Scientist: The target is Cas2, a CRISPR-associated endoribonuclease from Actinomycetes, possibly just one domain of it. The site is a helical surface, and the binder is a nanobody, numbered sequentially along its chain.

Target sequence: MELLITYDVDTTTPEGERRLRRVAKICEGIGHRVQKSVFEVVCTPPQRLHLEAHLQATIDPTLDSVRIYHLDRGTFHTAKHLGAAIDAAHHDPLII

Starting nanobody: QVQLQESGGGLVQAGGSLRLSCAASGRTSSILVMGWFRQAPGKEREFVATIVWSDGSSYYTDSVKGRFTISRDNAKNTVYLQMNSLKPDDTAVYYCAAQLIDDDYYRYGDEYKYWGQGTQVTVSS

Predicted starting complex, target first:
């Protein structure tokens, strides 16, 4: 299955900055970053269940939001990118 | 780290039932999910079922839906696999697996970092 994941994490505190790094790391482990807070994921149904549980356990539900779109197979292949590509160094800056 | 210990395997006739248990020890407060896999001789290990530790949400591979039930007992840090209407094709070594919340990786096909030793299930005709 294909998932589009977008997130908005409150980084006004050091705790929020840590949550952002964790969310990004979770998404990087299973998907491809296509924009700063946007990932494309190809996964199995049990992996989707685990991913959602992991994101839920990581965010603060009063401050943060995550949107997960379940897309038809082959949707990512049809995506058209306009403008600059994601900087490769930006894929991993919070892990380092 | 978490250690996993399976039990409850054995020999059973087709149509019979068996319950597998997997007890977790160590950093059990960090468990995110647990699951069951199986491997028959000469075949690759395959996914059977998984359960989310916090809310009990579960998922099953198609070949076991309606026959197997995964459950957990958070107080005992134990996951169960109730296997009903067993078939000879269910014969395999069954493995318990876990992922923790604190694991810093989440990679495609590698989300379970901890594994038990396995327990043999044999279904005779």
């Amino acid at each position: 299955m294909e998932l589009l994941i977008t997130y908005d994490v409150d980084t006004t505190t050091p705790e929020g900055e840590r949550r952002l790094r964790r969310v990004a790391k979770i998404c990087e482990g299973i998907g491809h970053r296509v924009q700063k807070s946007v990932f494309e994921v190809v996964c199995t149904p049990p992996q989707r269940l685990h991913l959602e549980a992991h994101l839920q356990a990581t965010i603060d539900p009063t401050l943060d939001s995550v949107r997960i779109y379940h897309l038809d197979r082959g949707t990512f292949h049809t995506a058209k990118h306009l403008g600059a590509a994601i900087d490769a160094a930006h894929h991993d800056p919070l892990i380092i | 780290q978490v250690q996993l210990q399976e039990s409850g395997g054995g020999l059973v006739q087709a149509g019979g039932s068996l319950r597998l248990s997997c007890a977790a020890s160590g950093r059990t407060s960090s468990i995110l999910v647990m699951g069951w896999f199986r491997q028959a001789p000469g075949k690759e290990r395959e996914f059977v079922a998984t359960i989310v530790w916090s809310d009990g949400s579960s998922y099953y591979t198609d070949s076991v839906k309606g026959r197997f039930t995964i459950s957990r007992d958070n107080a005992k840090n134990t996951v169960y696999l109730q296997m009903n209407s067993l078939k000879p094709d269910d014969t395999a070594v069954y493995y318990c697996a876990a992922q923790l919340i604190d694991d810093d990786y989440y990679r495609y096909g590698d989300e379970y970092k901890y594994w038990g030793q396995g327990t043999q299930v044999t279904v005779s005709s």

Colleague: Every structure here is computed, and every outcome is a comparison of predicted interfaces, with nothing measured. The best design so far serves as the parent sequence for each variant.

Scientist: Take leucine in place of the binder's Val33, which touches target His50, and phenylalanine in place of Tyr106, which lies against target Ile30, His50 and Leu51 and hydrogen-bonds to the target's backbone.

Colleague: It ranks far worse. Leu33 still meets target His50, but Phe106 only grazes target Gly29, and binder Thr50 loses its hold on His50. The missing hydroxyl may have anchored CDR3, though the bulkier leucine could share the blame.

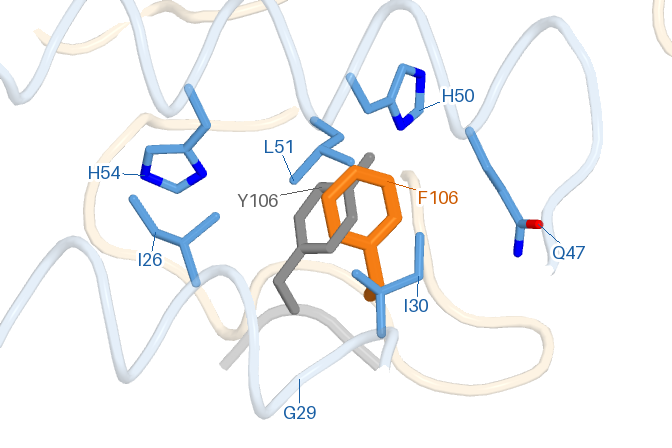
Phenylalanine in place of Tyr106 near target Ile30, His50 and Leu51, with the old side chain gray, the new orange and the target blue. These views use one predicted model apiece and draw its polar contacts as dashes; only those that persist from model to model count as bonds in the text.

Scientist: What about alanine in place of Thr50, phenylalanine in place of Tyr59 and glutamate in place of Asp102? Thr50 hydrogen-bonds to target His50, Tyr59 rests on target Pro45 and Pro46, and Asp102 brushes target Arg22.

Colleague: Predicted affinity decreases sharply, and no reliable placement emerges. Alanine cannot make threonine's hydrogen bond, which is one plausible cause.

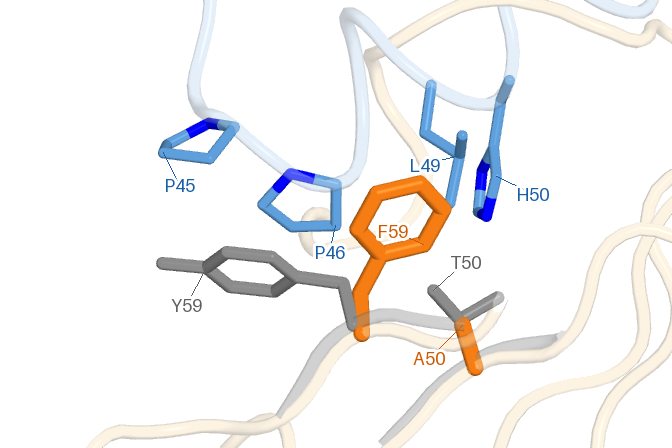
Alanine at 50 and phenylalanine at 59, beside target Pro45, Pro46 and His50.

Scientist: In CDR3, try glycine in place of Arg107, which skims target Gly29, and phenylalanine in place of Tyr108, which touches target Gln47 and bonds backbone to backbone with Gly29.

Colleague: The ranking is essentially unchanged. Phe108 lies against target Pro46 and Gln47, while Gly107 makes little contact. Neither the arginine side chain nor this hydroxyl seems essential.

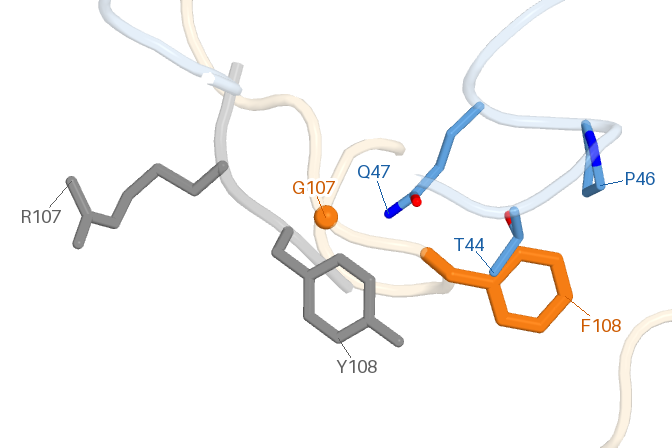
Glycine at 107 and phenylalanine at 108, near target Pro46 and Gln47.

Scientist: And leucine in place of Thr50, tryptophan in place of Tyr59 and threonine in place of Asp104, which forms salt bridges with target Arg22 and Lys25?

Colleague: By the model, that is less likely to bind. Leu50 and Trp59 both reach target Pro46 and Leu49, but the bond to target His50 and the salt bridges disappear. Extra hydrophobic contact apparently fails to repay those polar losses.

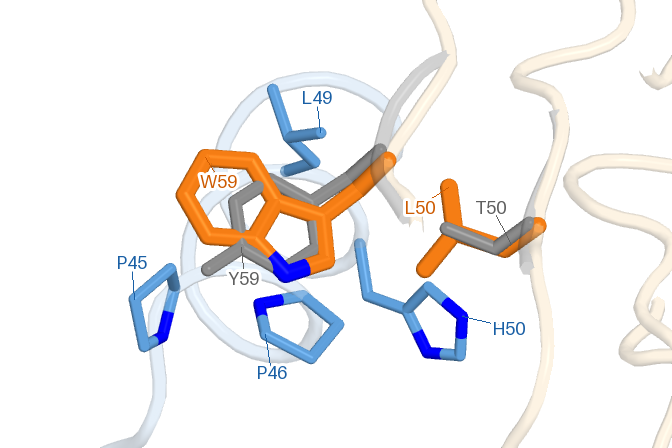
Leucine at 50 and tryptophan at 59, by target Pro45, Pro46 and Leu49.

Scientist: Consider valine in place of Thr50, isoleucine in place of Ser58, which grazes target Leu49, and valine in place of Glu111, which hydrogen-bonds to target Gln47.

Colleague: This ranks much worse, with the binding position left uncertain. Valine resembles threonine in shape, but neither new valine has a side chain that can hydrogen-bond, which may be the trouble.

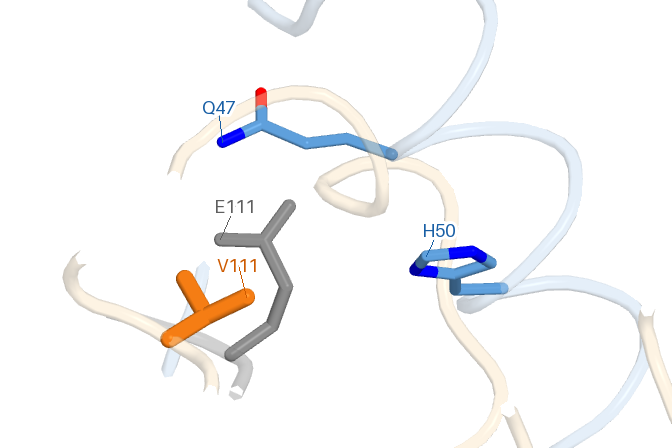
Valine in place of Glu111, near target Gln47 and His50.

Scientist: Suppose we have isoleucine in place of Val33, threonine in place of Ser58 and aspartate in place of Gly109, which just reaches target Gln47.

Colleague: The model finds it far less likely to bind and cannot place it dependably. Each swap adds bulk, so crowding is possible, but no contacts are available to confirm that.

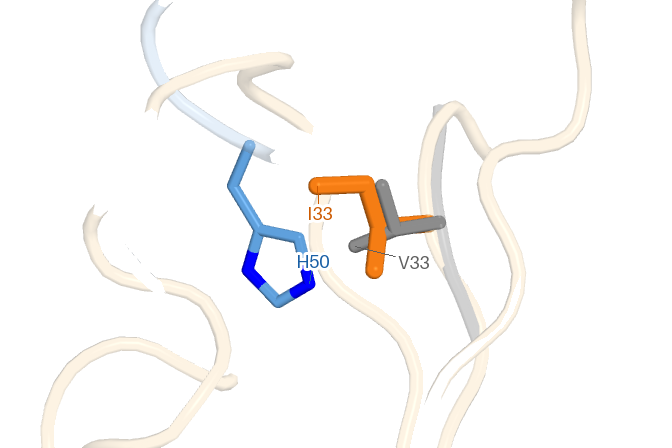
Isoleucine in place of Val33, beside target His50.

Scientist: How about glycine in place of Ser58, proline in place of Tyr106 and arginine in place of Tyr112, which leans on and hydrogen-bonds to target His50?

Colleague: Predicted affinity decreases. Gly58 stays peripheral, Pro106 and Arg112 find no stable partner, and binder Asp104 loses its bridge to target Arg22. Removing both aromatic rings probably loosens CDR3.

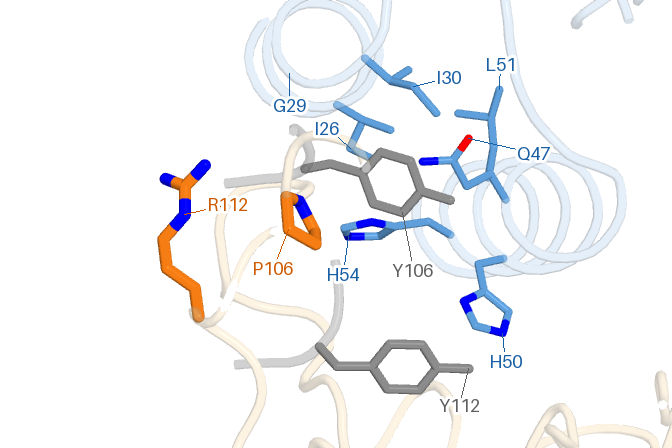
Proline at 106 and arginine at 112, near target Ile30, Gln47 and His50.

Scientist: Take histidine in place of Thr50, arginine in place of Tyr108 and aspartate in place of Glu111, the partners of target His50, Gly29 and Gln47.

Colleague: The ranking is far worse, and the modelled arrangement is unreliable. Histidine may be too large for threonine's spot, and aspartate too short to reach target Gln47.

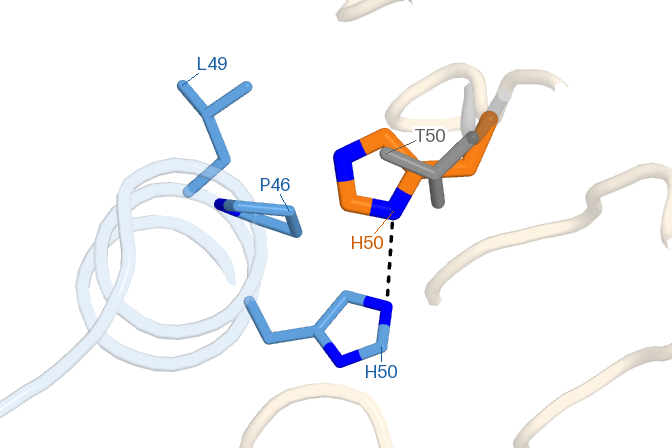
Histidine in place of the binder's Thr50, by target Pro46, Leu49 and His50.

Scientist: Binder Val52 sits against target Leu49 and Ala53, and Ser57 brushes Leu49. What comes of leucine in place of Val52, tyrosine in place of Ser57 and aspartate in place of Glu111?

Colleague: A steep decrease in predicted affinity, without a trustworthy complex. The larger CDR2 side chains might collide with the helix, though the shortened acid is also suspect.

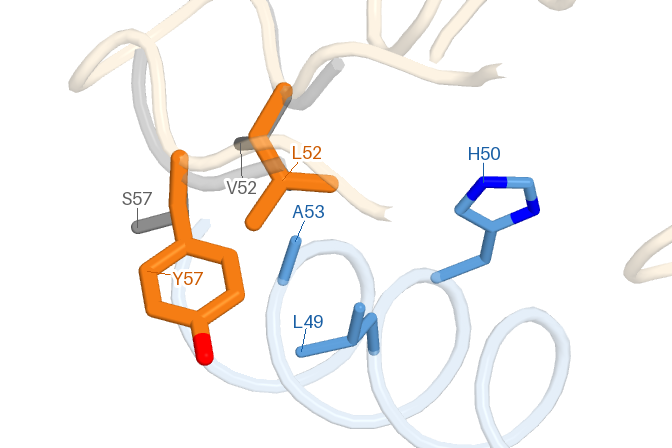
Leucine at 52 and tyrosine at 57, facing target Leu49 and Ala53.

Scientist: Then isoleucine in place of Val52, alanine in place of Asp102 and arginine in place of Asp104, where both aspartates face target Arg22?

Colleague: It ranks far worse and settles into no convincing position. Removing acids and bringing a positive charge toward target Arg22 and Lys25 plausibly turns attraction into repulsion.

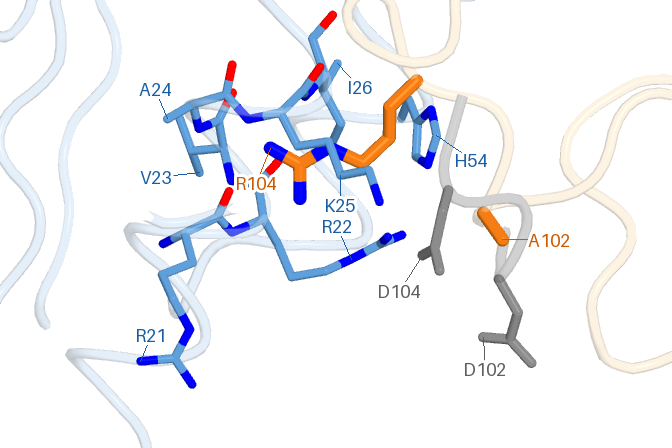
Alanine at 102 and arginine at 104, near target Arg22 and Lys25.

Scientist: Try methionine in place of Leu32, which contacts target Ala53 and His54, and glutamate in place of Asp103, which skims target Arg22 and His54.

Colleague: Binding becomes much less likely by the model, which offers no dependable placement. Both swaps are chemically mild, and the contacts leave the drop unexplained.

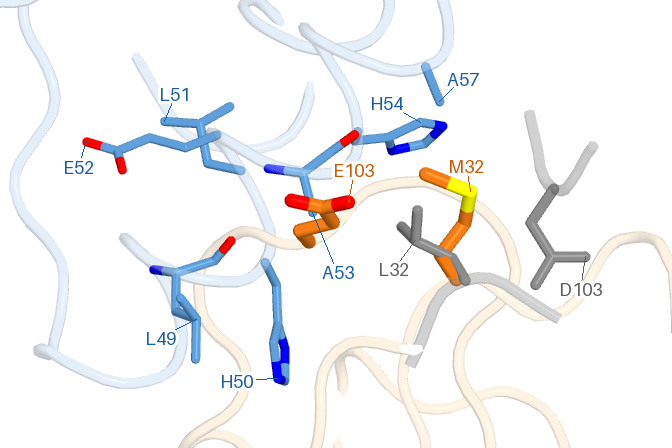
Methionine at 32 and glutamate at 103, near target Ala53 and His54.

Scientist: What of isoleucine in place of Leu32, proline in place of Arg107 and phenylalanine in place of Tyr108? The old residues meet target Ala53 and His54, and, for the CDR3 pair, the region of Gly29.

Colleague: That ranks better and becomes the parent sequence. The binder shifts: Ile32 keeps leucine's partners, Pro107 meets target His54 and Phe108 covers Gly29. Binder Gln99 gains hydrogen bonds to target His50 and His54, and Asp103 a salt bridge to Arg22, while Ile101 gives up its backbone bonds. Proline may stiffen the loop helpfully, but no swap is isolated.

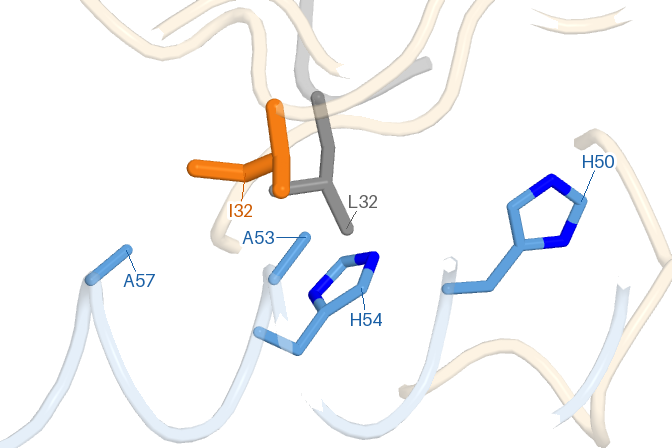
Isoleucine in place of Leu32, against target Ala53 and His54.

Scientist: From there, take leucine in place of Ile32, threonine in place of Val33 and asparagine in place of Gln99, all around the target's His50 and His54.

Colleague: Predicted affinity decreases greatly. The binder moves, and although Thr33 hydrogen-bonds to target His50, binder Thr50 no longer does. Asn99 only touches that histidine, perhaps being too short for glutamine's bonds.

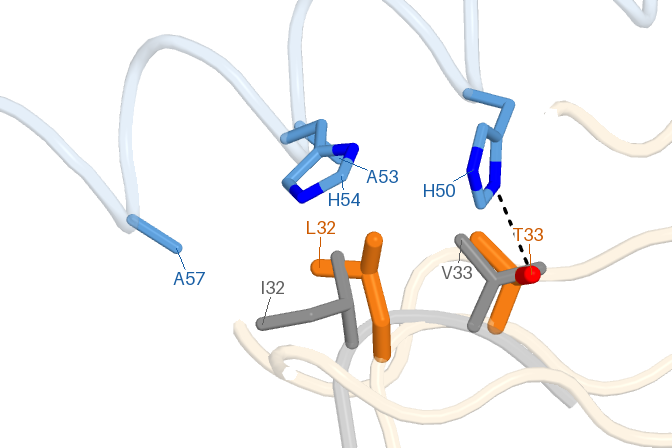
Leucine at 32 and threonine at 33, by target His50, Ala53 and His54.

Scientist: And asparagine in place of Ile101, glutamate in place of Asp103 and arginine in place of Phe108? They currently meet target Ala57, Arg22 and Gly29, respectively.

Colleague: The variant ranks worse. Asn101 hydrogen-bonds to target Arg22, His54 and Ala57's backbone, Glu103 switches to target Arg18, and Arg108 hardly reaches Gly29. Binder Ile32 and Thr50 also lose packing, so the new bonds seem to come at the cost of fit.

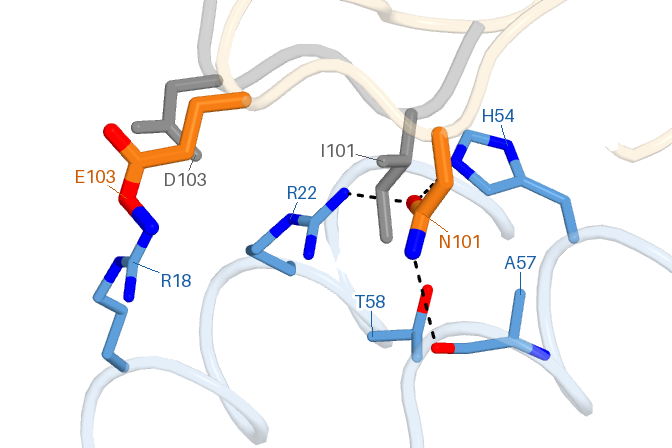
Asparagine at 101 and glutamate at 103, among target Arg18, Arg22 and Ala57.

Scientist: Consider arginine in place of Tyr59, the ring on target Pro45 and Pro46, and phenylalanine in place of Asp110, which grazes target Gln47 and His50.

Colleague: By the model, it is far less likely to bind. Arg59 leaves the prolines for a salt bridge with target Glu52 and a hydrogen bond to Gln56, while Phe110 has no lasting contact. The binder slides, pulling Ile32 and Val33 off their partners, which probably outweighs the new bridge.

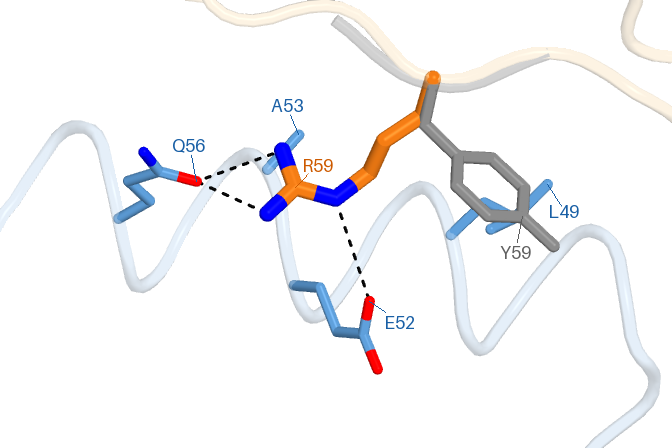
Arginine in place of Tyr59, near target Leu49, Glu52 and Gln56.

Scientist: How about leucine in place of Ile32, isoleucine in place of Val33 and tyrosine in place of Phe108, touching target Ala53 and His54, His50, and Gly29 in turn?

Colleague: It ranks worse. The CDR1 pair keep their partners and Tyr108 bonds to target Ile30's backbone, but binder Gln99 loses its bonds to the histidines. Small shape changes may disturb that network.

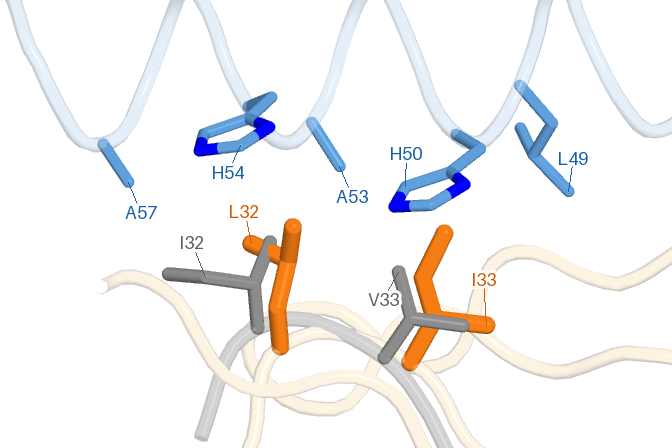
Leucine at 32 and isoleucine at 33, beside target His50, Ala53 and His54.

Scientist: Suppose we have arginine in place of Gly109, whose backbone bonds to target His50, and phenylalanine in place of Tyr112, which touches and hydrogen-bonds to that histidine.

Colleague: Predicted affinity increases, making this the parent sequence. Arg109 pairs backbone to backbone with target Gly29, and Phe112 stays against His50. Binder Asp110 now hydrogen-bonds to His50 while Gln99 lets go, and Ser57 settles on target Leu49. The gain may come from a reseated loop rather than arginine's charge.

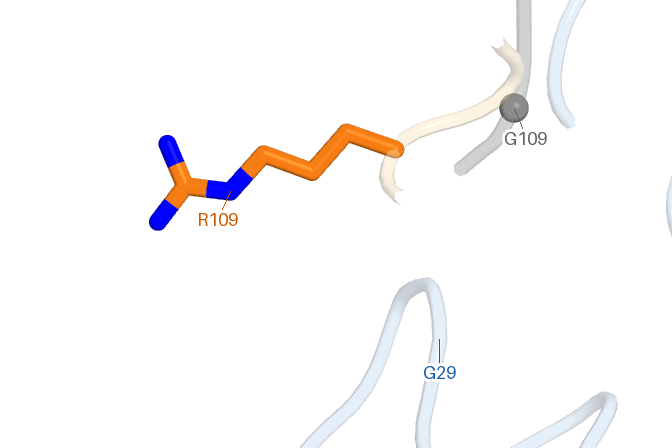
Arginine in place of Gly109, next to target Gly29.

Scientist: What about isoleucine in place of Thr50 and asparagine in place of Asp110, both hydrogen-bond partners of target His50, with glutamate in place of Gln99, which bonds to target His54?

Colleague: That ranks far worse. Ile50 turns to target Pro46, Asn110 drifts away, Glu99 touches the histidines without bonding, and Arg109 loses its backbone link. Stripping the histidines of these polar partners is the likely cause.

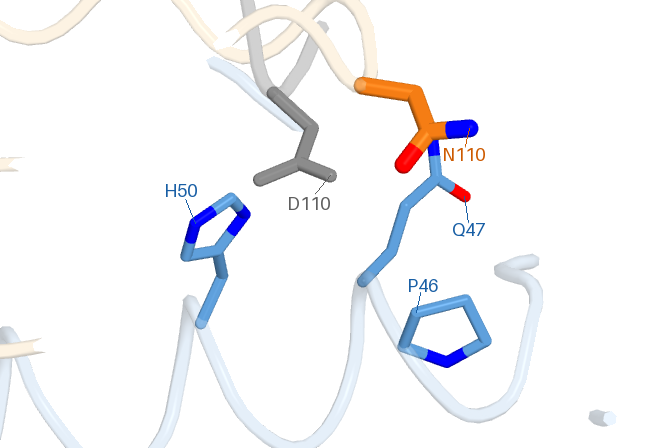
Asparagine in place of Asp110, near target Gln47 and His50.

Scientist: Which design is best overall?

Colleague: The one carrying Ile32, Pro107, Phe108, Arg109 and Phe112. It ranks far better than the start, with a confidently predicted interface.

Final nanobody: QVQLQESGGGLVQAGGSLRLSCAASGRTSSIIVMGWFRQAPGKEREFVATIVWSDGSSYYTDSVKGRFTISRDNAKNTVYLQMNSLKPDDTAVYYCAAQLIDDDYYPFRDEFKYWGQGTQVTVSS

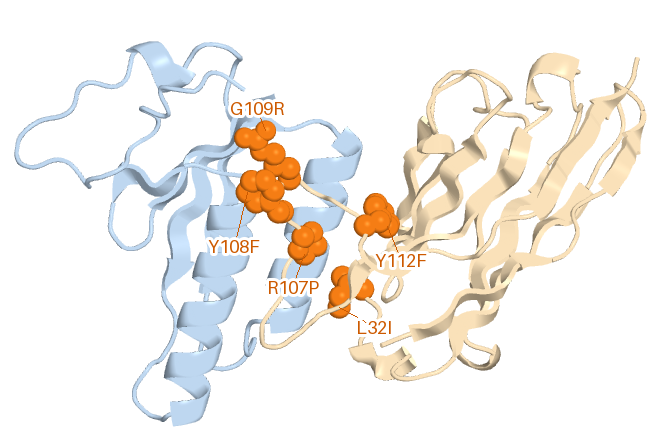
The final complex, with the target pale blue, the binder pale orange and side chains differing from the start as orange spheres.

Scientist: So what does this target want from a binder?

Colleague: The predictions favor surrounding target His50 with hydrogen bonds from binder Thr50 and Asp110 and nonpolar contact from Val33 and Phe112. Target His54 takes a bond from Gln99, with Ile32 and Pro107 alongside. The binder's Val52 and Tyr59 cover the hydrophobic stretch of target Pro45, Pro46, Leu49 and Ala53. Target Arg22 suits an acid, Asp103, with Ile101 and Tyr106 close by, and Gly29 accepts Phe108's ring and Arg109's backbone.

They disfavor replacing binder Thr50 or Tyr106, enlarging Val33 or Val52, and putting positive charge opposite target Arg22 and Lys25, though each warning rests on combined swaps. Above all, they disfavor new salt bridges or hydrogen bonds that cost the binder its fit around the target's histidines.